# Mutating a minibinder against a SpoIIAA-like protein

A phenylalanine projects from a loop of the target, a SpoIIAA-like protein from Cytophagales. It shares the binding site with a nearby proline, several polar residues and a hydrophobic stretch of helix. A 66-residue minibinder was mutated against this surface. All structures and effects described here were predicted by computation and judged at the interface, rather than measured.

Target sequence: MKKEFKRPNGKEIYVTITFEKANDLVYVDWNGFLTVDQVKAGSEELLKIIKEVKCNKVLVDNRKVSGPWQAANEWYQTDWNPRAAKEGLSDMAVIMSDNIFTQLSLQGFTKATKGAYTVAIFNSEPDARKWLKEQVAVAK

Starting binder sequence: MSEELREEIKEVFTEYGFPKADEFLDKNPDYIDEAFDAAQDDNGFTYAEFAEYLAENFEDIYEELI

Predicted structure:
């Protein structure tokens, strides 16, 4: 399963979400300057896919992201993260951006997510994928 | 960085109470220019919309950027 989402004022894809059955993970590929509204909308679509495929592992790719999204982190903490954890999300690996503004937003996300599910940050895709493969589902 | 973009960011940052806007702008010129070009190309942001968006997203972390 692969879903692509386009910006309201253009035809460009701002996020692609793929369920990788063979790897038992959901891959999220964010692109470009994301507004807080786009971050929220894409995250809602991610949650729908997590519920549909019942996958506990997510790989987030921030390498092509520009600009900050720090203002979304309160929403993640108070709304999205509790719902995602309730649906069974246990482990998220994030491949970081070279963009300093995006990196600082990711730091805020990690703090906002503490206690909801495990988040780990990587500077390479192979390392992120290896870490996810090694994670064991949370015991009841 | 165009003078128009620079002045808009300074005006908005002053409204948010952010100190040393000139130092921030001089320290981060390539990142700001790249971000504005992407914001304009991807979302049609004006200078004012971009400056406000930066301030909203920097409010808790601005000191780390200067």
């Amino acid at each position: 399963m692969k879903k692509e989402f386009k910006r309201p004022n253009g035809k460009e894809i701002y996020v692609t979400i793929t369920f990788e059955k063979a790897n038992d993970l959901v891959y999220v590929d964010w692109n470009g300057f994301l507004t807080v509204d786009q971050v929220k909308a894409g995250s809602e679509e991610l949650l729908k896919i997590i519920k549909e495929v019942k996958c506990n592992k997510v790989l987030v790719d921030n390498r092509k992201v520009s600009g900050p999204w720090q203002a979304a982190n309160e929403w993640y903490q108070t709304d999205w993260n509790p719902r995602a954890a309730k649906e069974g999300l246990s482990d998220m690996a994030v491949i970081m951006s070279d963009n300093i503004f995006t990196q600082l937003s990711l730091q805020g996300f990690t703090k906002a997510t503490k206690g909801a599910y495990t988040v780990a940050i990587f500077n390479s895709e192979p390392d992120a994928r290896k870490w996810l493969k090694e994670q064991v589902a949370v015991a009841k | 960085m165009s003078e128009e973009l620079r002045e808009e960011i300074k005006e908005v940052f002053t409204e948010y109470g952010f100190p040393k806007a000139d130092e921030f702008l001089d320290k981060n010129p390539d990142y700001i220019d790249e971000a504005f070009d992407a914001a304009q190309d991807d979302n049609g942001f004006t200078y004012a919309e971009f400056a406000e968006y930066l301030a909203e997203n920097f409010e808790d972390i601005y000191e780390e950027l200067i």

In the starting model, the binder's second and third helices and adjoining loops surrounded the phenylalanine, target F33, and reached across target P68 to the helix bearing I100, F101 and L104. Each design added one mutation to the template, meaning the best binder found up to that point. Mutated positions always belong to the binder.

## I32S

I32, in the second helix, lay against target F101. Introducing I32S was predicted to lower affinity, and the template was kept. Serine still reached F101, but neighboring contacts shifted: binder A35 and L54 met the ring while Y31 left it. A small polar side chain probably covered this aromatic surface less well than isoleucine.

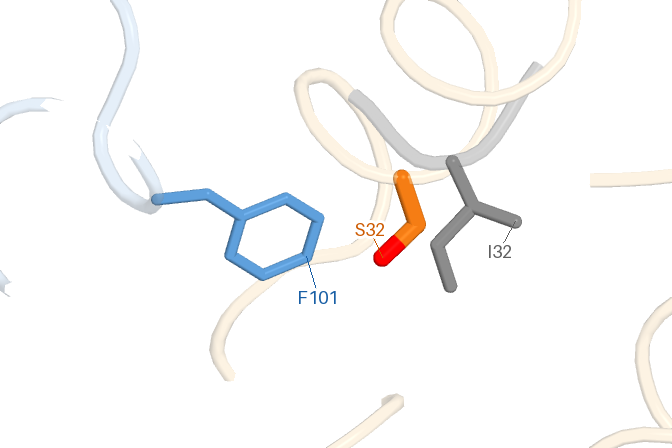
I32S beside target F101, with the old side chain in gray, the new one in orange and target residues in blue. Throughout, dashed lines are the polar contacts of just the one model drawn; the description keeps to bonds found in a majority of the models.

## F50E

F50, in the third helix, rested against target F33. The predicted consequence of F50E was greatly weakened binding. The variant could not be placed reliably on the target, so its contacts were unknown. Exchanging an aromatic ring for a carboxylate plausibly disrupted the nonpolar surroundings of F33.

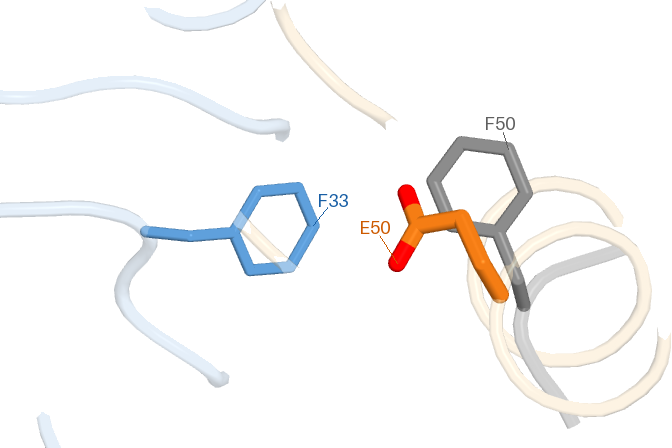
F50E and target F33.

## I61N

I61, in the loop after the third helix, touched target L104. Versus the template, the I61N variant was predicted to be the stronger binder, and it became the new template. Asparagine kept the L104 contact, while binder E64 also reached L104 and A35 met target F33 and F101. The benefit may have come from the surrounding residues settling more closely onto the target.

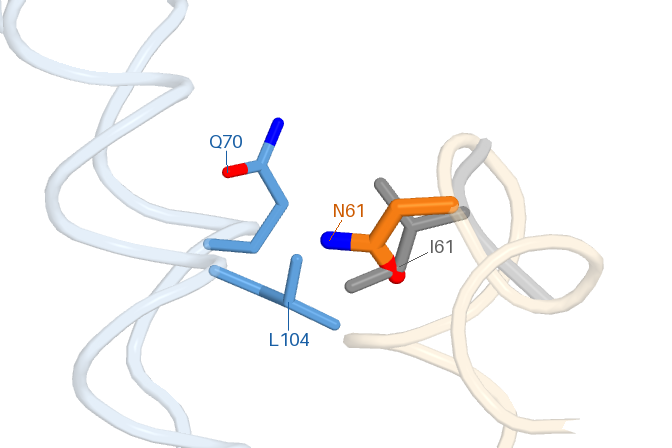
I61N with target Q70 and L104.

## A39S

A39, in the second helix, sat against target F33. Introducing A39S decreased the computed affinity. Serine still touched the ring but gained no hydrogen bond to the target, and binder E64 lost contact with L104. A hydroxyl beside an aromatic face may have shed water without compensation.

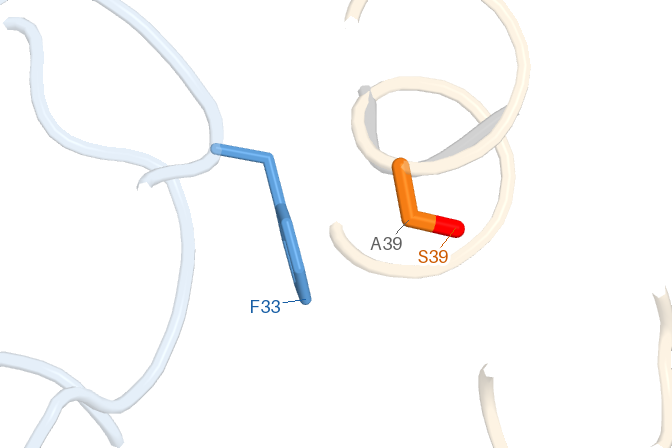
A39S next to target F33.

## L65M

L65, near the binder's C terminus, contacted target I100, F101 and L104. The modelled effect of L65M on binding was a large reduction. Methionine reached the same residues, but binder N28 lost F101 and E64 lost L104, although L54 gained F101. Branched leucine perhaps fitted this patch better than the longer, more flexible methionine, despite their similar hydrophobicity.

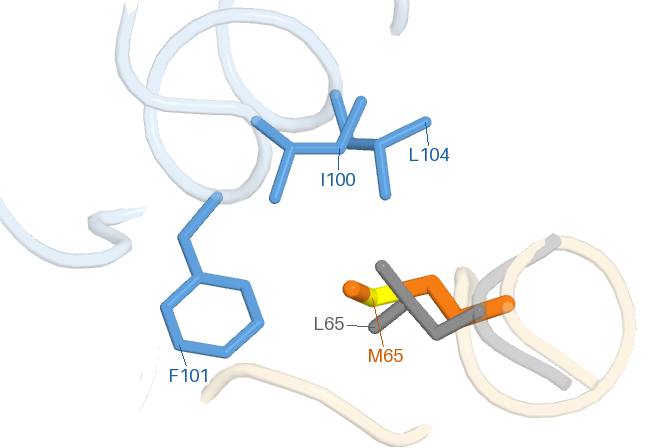
L65M with target I100, F101 and L104.

## D42K

D42, in the second helix, formed a salt bridge with target R7 and a hydrogen bond to the F33 backbone, while lying near the like charge of target E12. Introducing D42K was predicted to lower affinity sharply. No dependable bound arrangement emerged. Lysine would have faced the positive charge of R7, a penalty that any attraction to E12 apparently could not offset.

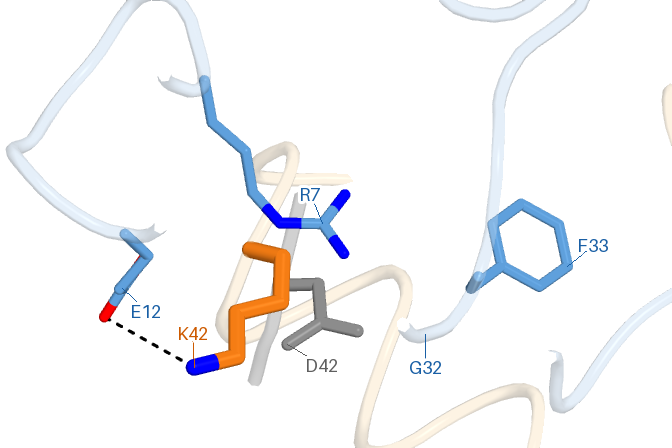
D42K with target R7, E12, G32 and F33.

## N28F

N28, in the second helix, touched target F101. The expected consequence of N28F was weakened binding. The new ring also met F101, but binder A35 lost F33 and F101, and L54 lost target P68. The larger side chain may have disturbed the fit of the surrounding helices.

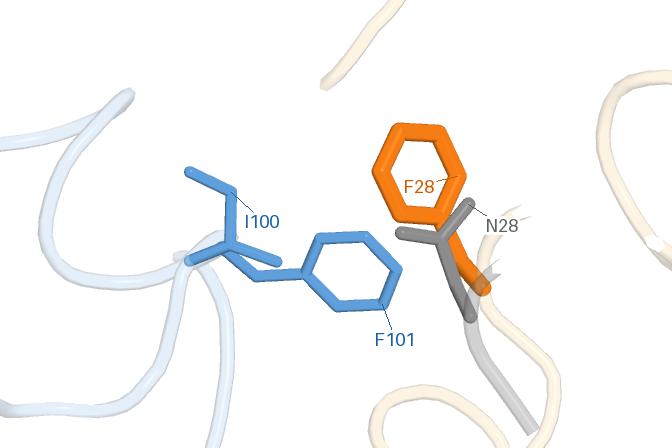
N28F with target I100 and F101.

## N43Y

N43, in the second helix, made hydrogen bonds to the target's F33 backbone and to Q38. Versus the template, the N43Y variant was predicted to be a far weaker binder. Its position on the target was uncertain. Tyrosine was probably too long and bulky to reproduce the bonds of a compact amide.

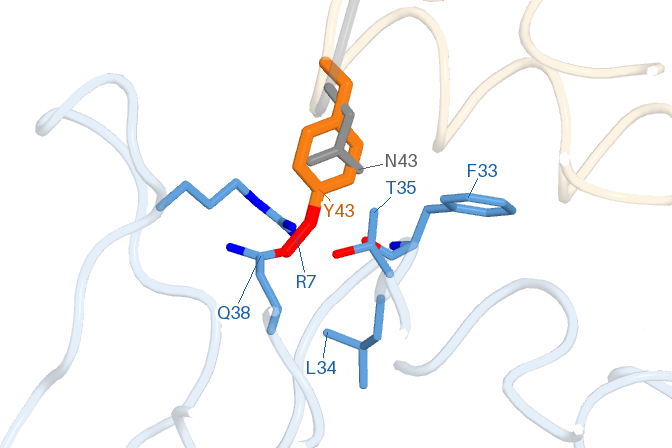
N43Y with target R7, F33, L34, T35 and Q38.

## E34H

E34, in the second helix, only grazed target S66 and N99. Introducing E34H decreased the predicted affinity. Histidine remained equally peripheral, while binder Y31 lost contact with N99 and A35 with F33. Those losses suggested a small shift of the helix, although its cause was unclear.

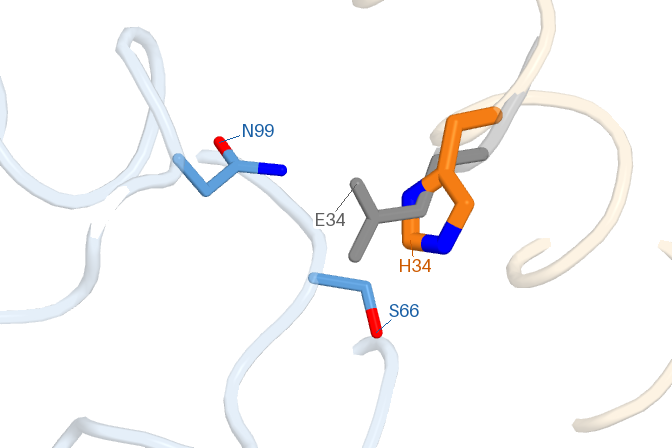
E34H with target S66 and N99.

## F50Q

Binder F50, the aromatic neighbor of target F33, was next changed to glutamine. The computed effect of F50Q on binding was a large reduction. As with glutamate, no trustworthy complex was obtained. Because glutamine is neutral, the shared cause was probably loss of the hydrophobic ring, which may also have supported the binder's own fold.

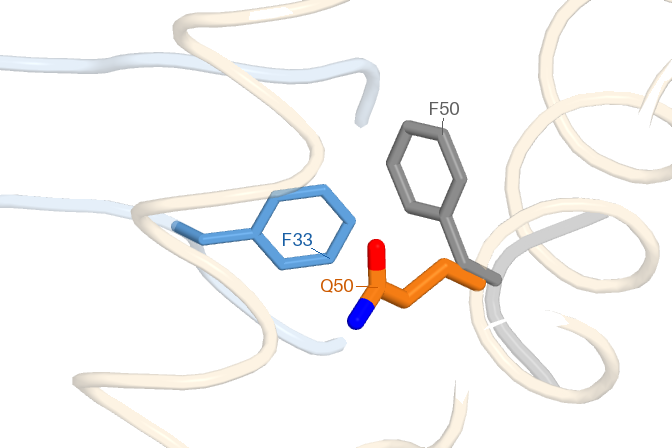
F50Q and target F33.

## Y53R

Y53, in the third helix, lay against target F33, T35 and P68 and made hydrogen bonds to the backbone at L34 and P68. Introducing Y53R was predicted to lower affinity greatly. The variant had no well-defined placement. Arginine can donate hydrogen bonds, but its flexible, charged side chain presumably could not replace a flat ring between these loops.

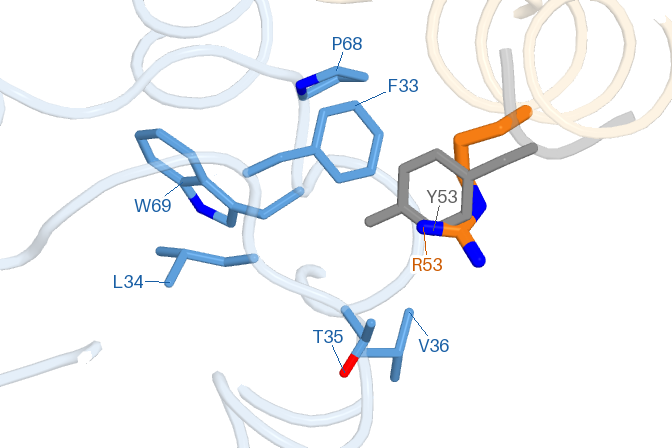
Y53R with target F33, L34, T35, V36, P68 and W69.

## A35S

A35, in the second helix, touched target F33 and F101. The predicted consequence of A35S was strengthened binding, and the template now carried I61N/A35S. Serine preserved both contacts and added hydrogen bonds to target N99 and the S66 backbone. Unlike the hydroxyl introduced at position 39, this one found polar partners, which probably explained the different outcomes of the same substitution.

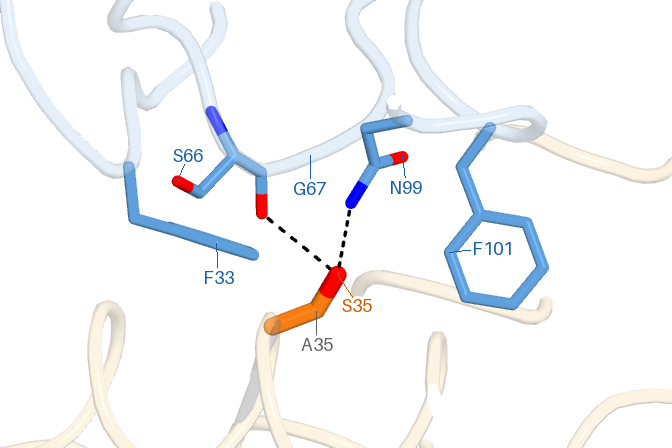
A35S with target F33, S66, G67, N99 and F101.

## E64Y

E64, in the C-terminal loop, leaned against target L104. Versus the template, the E64Y variant was modelled as a much weaker binder. Tyrosine kept that contact, and binder N61 regained a contact with L104 that had lapsed, but N28 lost F101. These small changes did not readily explain so large an effect.

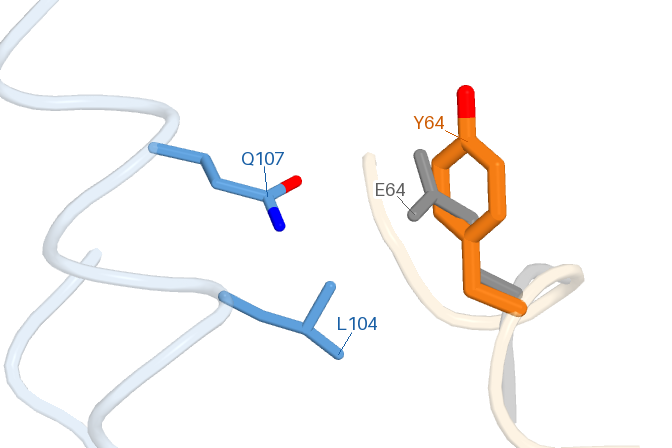
E64Y with target L104 and Q107.

## E64V

The same glutamate beside target L104 was then replaced by valine. Introducing E64V decreased the computed affinity, though less severely than E64Y. Valine still touched L104, and no other contacts changed. Neither hydrophobic replacement helped, suggesting that this position suited glutamate, whose methylene groups can touch a leucine while its charge stays in water.

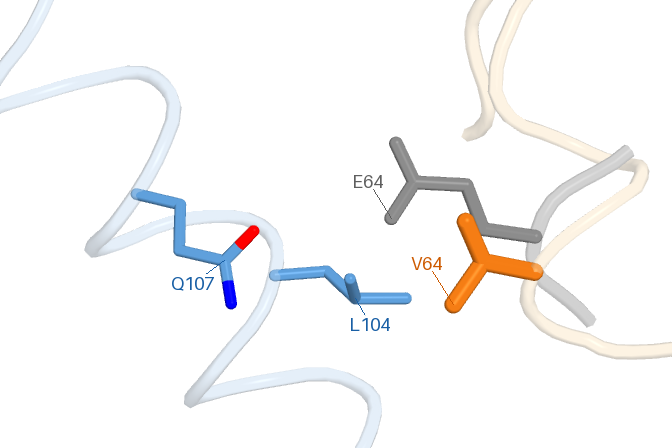
E64V with target L104 and Q107.

## N28Q

Binder N28, in contact with target F101, was lengthened by one methylene group. The predicted effect of N28Q on binding was a large reduction. Glutamine only brushed F101, while binder S35 lost that ring and E64 lost L104. Together with N28F, this suggested that larger side chains at position 28 unsettled the fit, whether polar or aromatic.

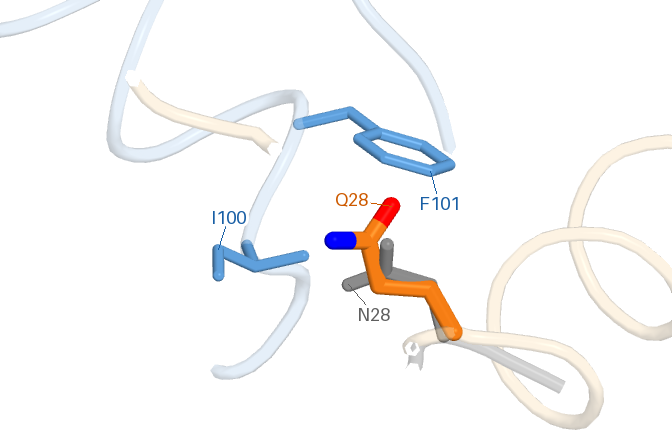
N28Q with target I100 and F101.

## T46S

T46, in the loop between the second and third helices, had no consistent contact with the target. Introducing T46S was predicted to leave affinity about the same, and the template was kept. Serine likewise stayed clear of the target, so removing a methyl group here probably mattered little.

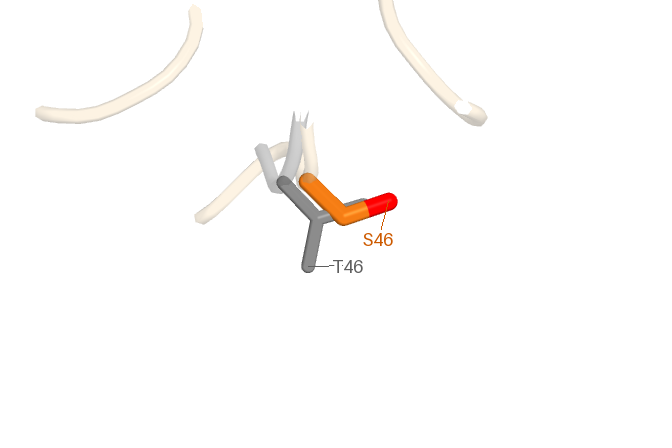
T46S, with no target residue near enough to be drawn.

## F24I

F24, in the second helix, rested against target F101. The expected consequence of F24I was greatly weakened binding. Isoleucine made no lasting contact with the target. Although still hydrophobic, it probably lacked the reach of the phenylalanine ring.

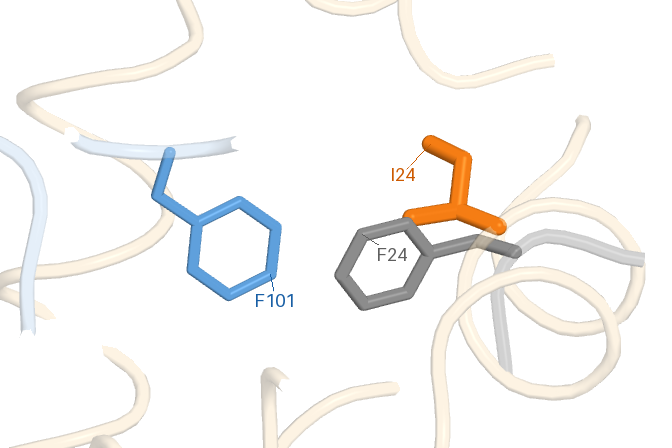
F24I and target F101.

## E56N

E56, in the third helix, made only marginal contact with target A71. Versus the template, the E56N variant was predicted to be the stronger binder, and the mutation was carried forward with I61N/A35S. Asparagine was just as distant from A71, but binder N61 recovered its contact with target L104. The gain was probably indirect, and the contacts did not establish whether losing the charge was responsible.

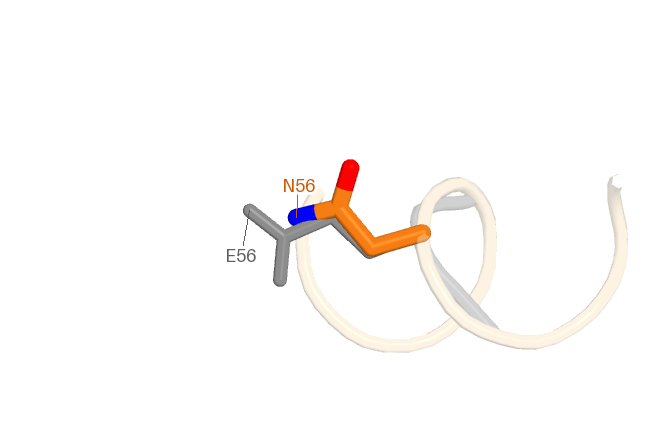
E56N, with no target residue within drawing range.

## Y53E

In this template, binder Y53 touched target F33, T35, V36 and P68, with hydrogen bonds to the backbone at L34, V36 and P68. Introducing Y53E decreased the predicted affinity sharply. Glutamate retained only the F33 contact. Elsewhere, binder S35 lost its hydrogen bond to N99, N57 lost A71 and N61 lost L104. Since either charge at position 53 was costly, tyrosine's combination of a ring and hydrogen bonding probably mattered most.

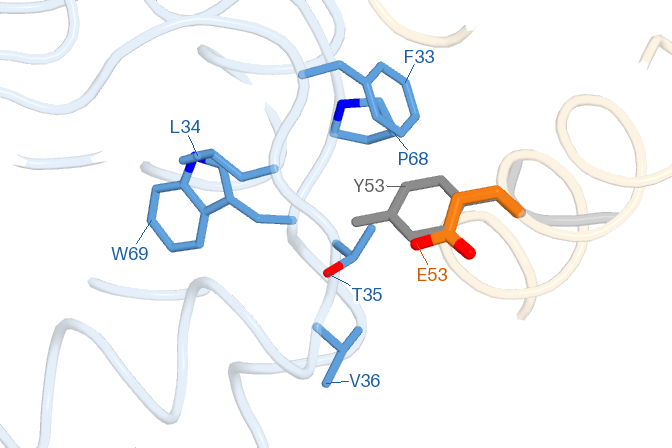
Y53E with target F33, L34, T35, V36, P68 and W69.

## The resulting binder

The best design overall was I61N/A35S/E56N. It was predicted to bind far better than the starting binder, and its interface was modelled with confidence.

Final binder sequence: MSEELREEIKEVFTEYGFPKADEFLDKNPDYIDESFDAAQDDNGFTYAEFAEYLANNFEDNYEELI

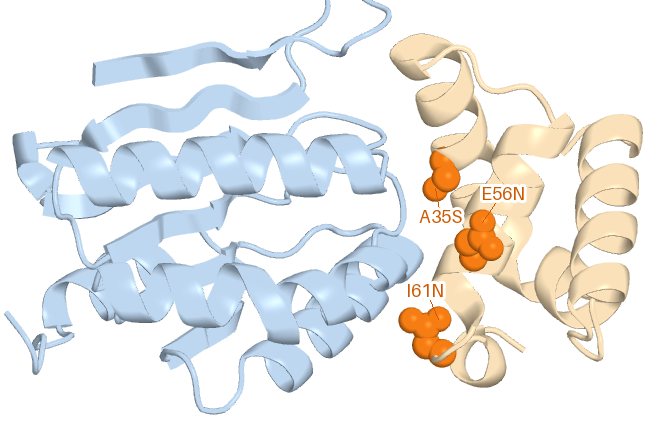
The whole final complex, with the target in pale blue, the binder in pale orange and the side chains that differ from the start as orange spheres.

## What the predictions favor

The predictions favored nonpolar cover for both target phenylalanines. Around target F33, this meant an aromatic ring at binder position 50, alanine at 39 and tyrosine at 53, which also reached P68 and bonded to the target backbone. Around target F101, it meant phenylalanine at 24, isoleucine at 32 and leucine at 65, with a compact asparagine at 28. Binder Y31, F45, L54, N57 and F58 also lined the interface but were never varied.

Polar groups were favored where they had partners: aspartate at 42 opposite target R7, asparagine at 43 for Q38 and the F33 backbone, and serine at 35 for N99 and the S66 backbone. At the rim, the models preferred asparagine at 56 and 61 and glutamate at 34 and 64.

The changes they disfavored were polar or charged replacements for the aromatic residues at 50 and 53, a positive charge facing R7, an unpartnered hydroxyl against F33, extra bulk at 28 or 43, and hydrophobic side chains at 64. Even conservative exchanges at 24 and 65 were predicted to be costly, so shape appeared to matter to this target as much as hydrophobicity.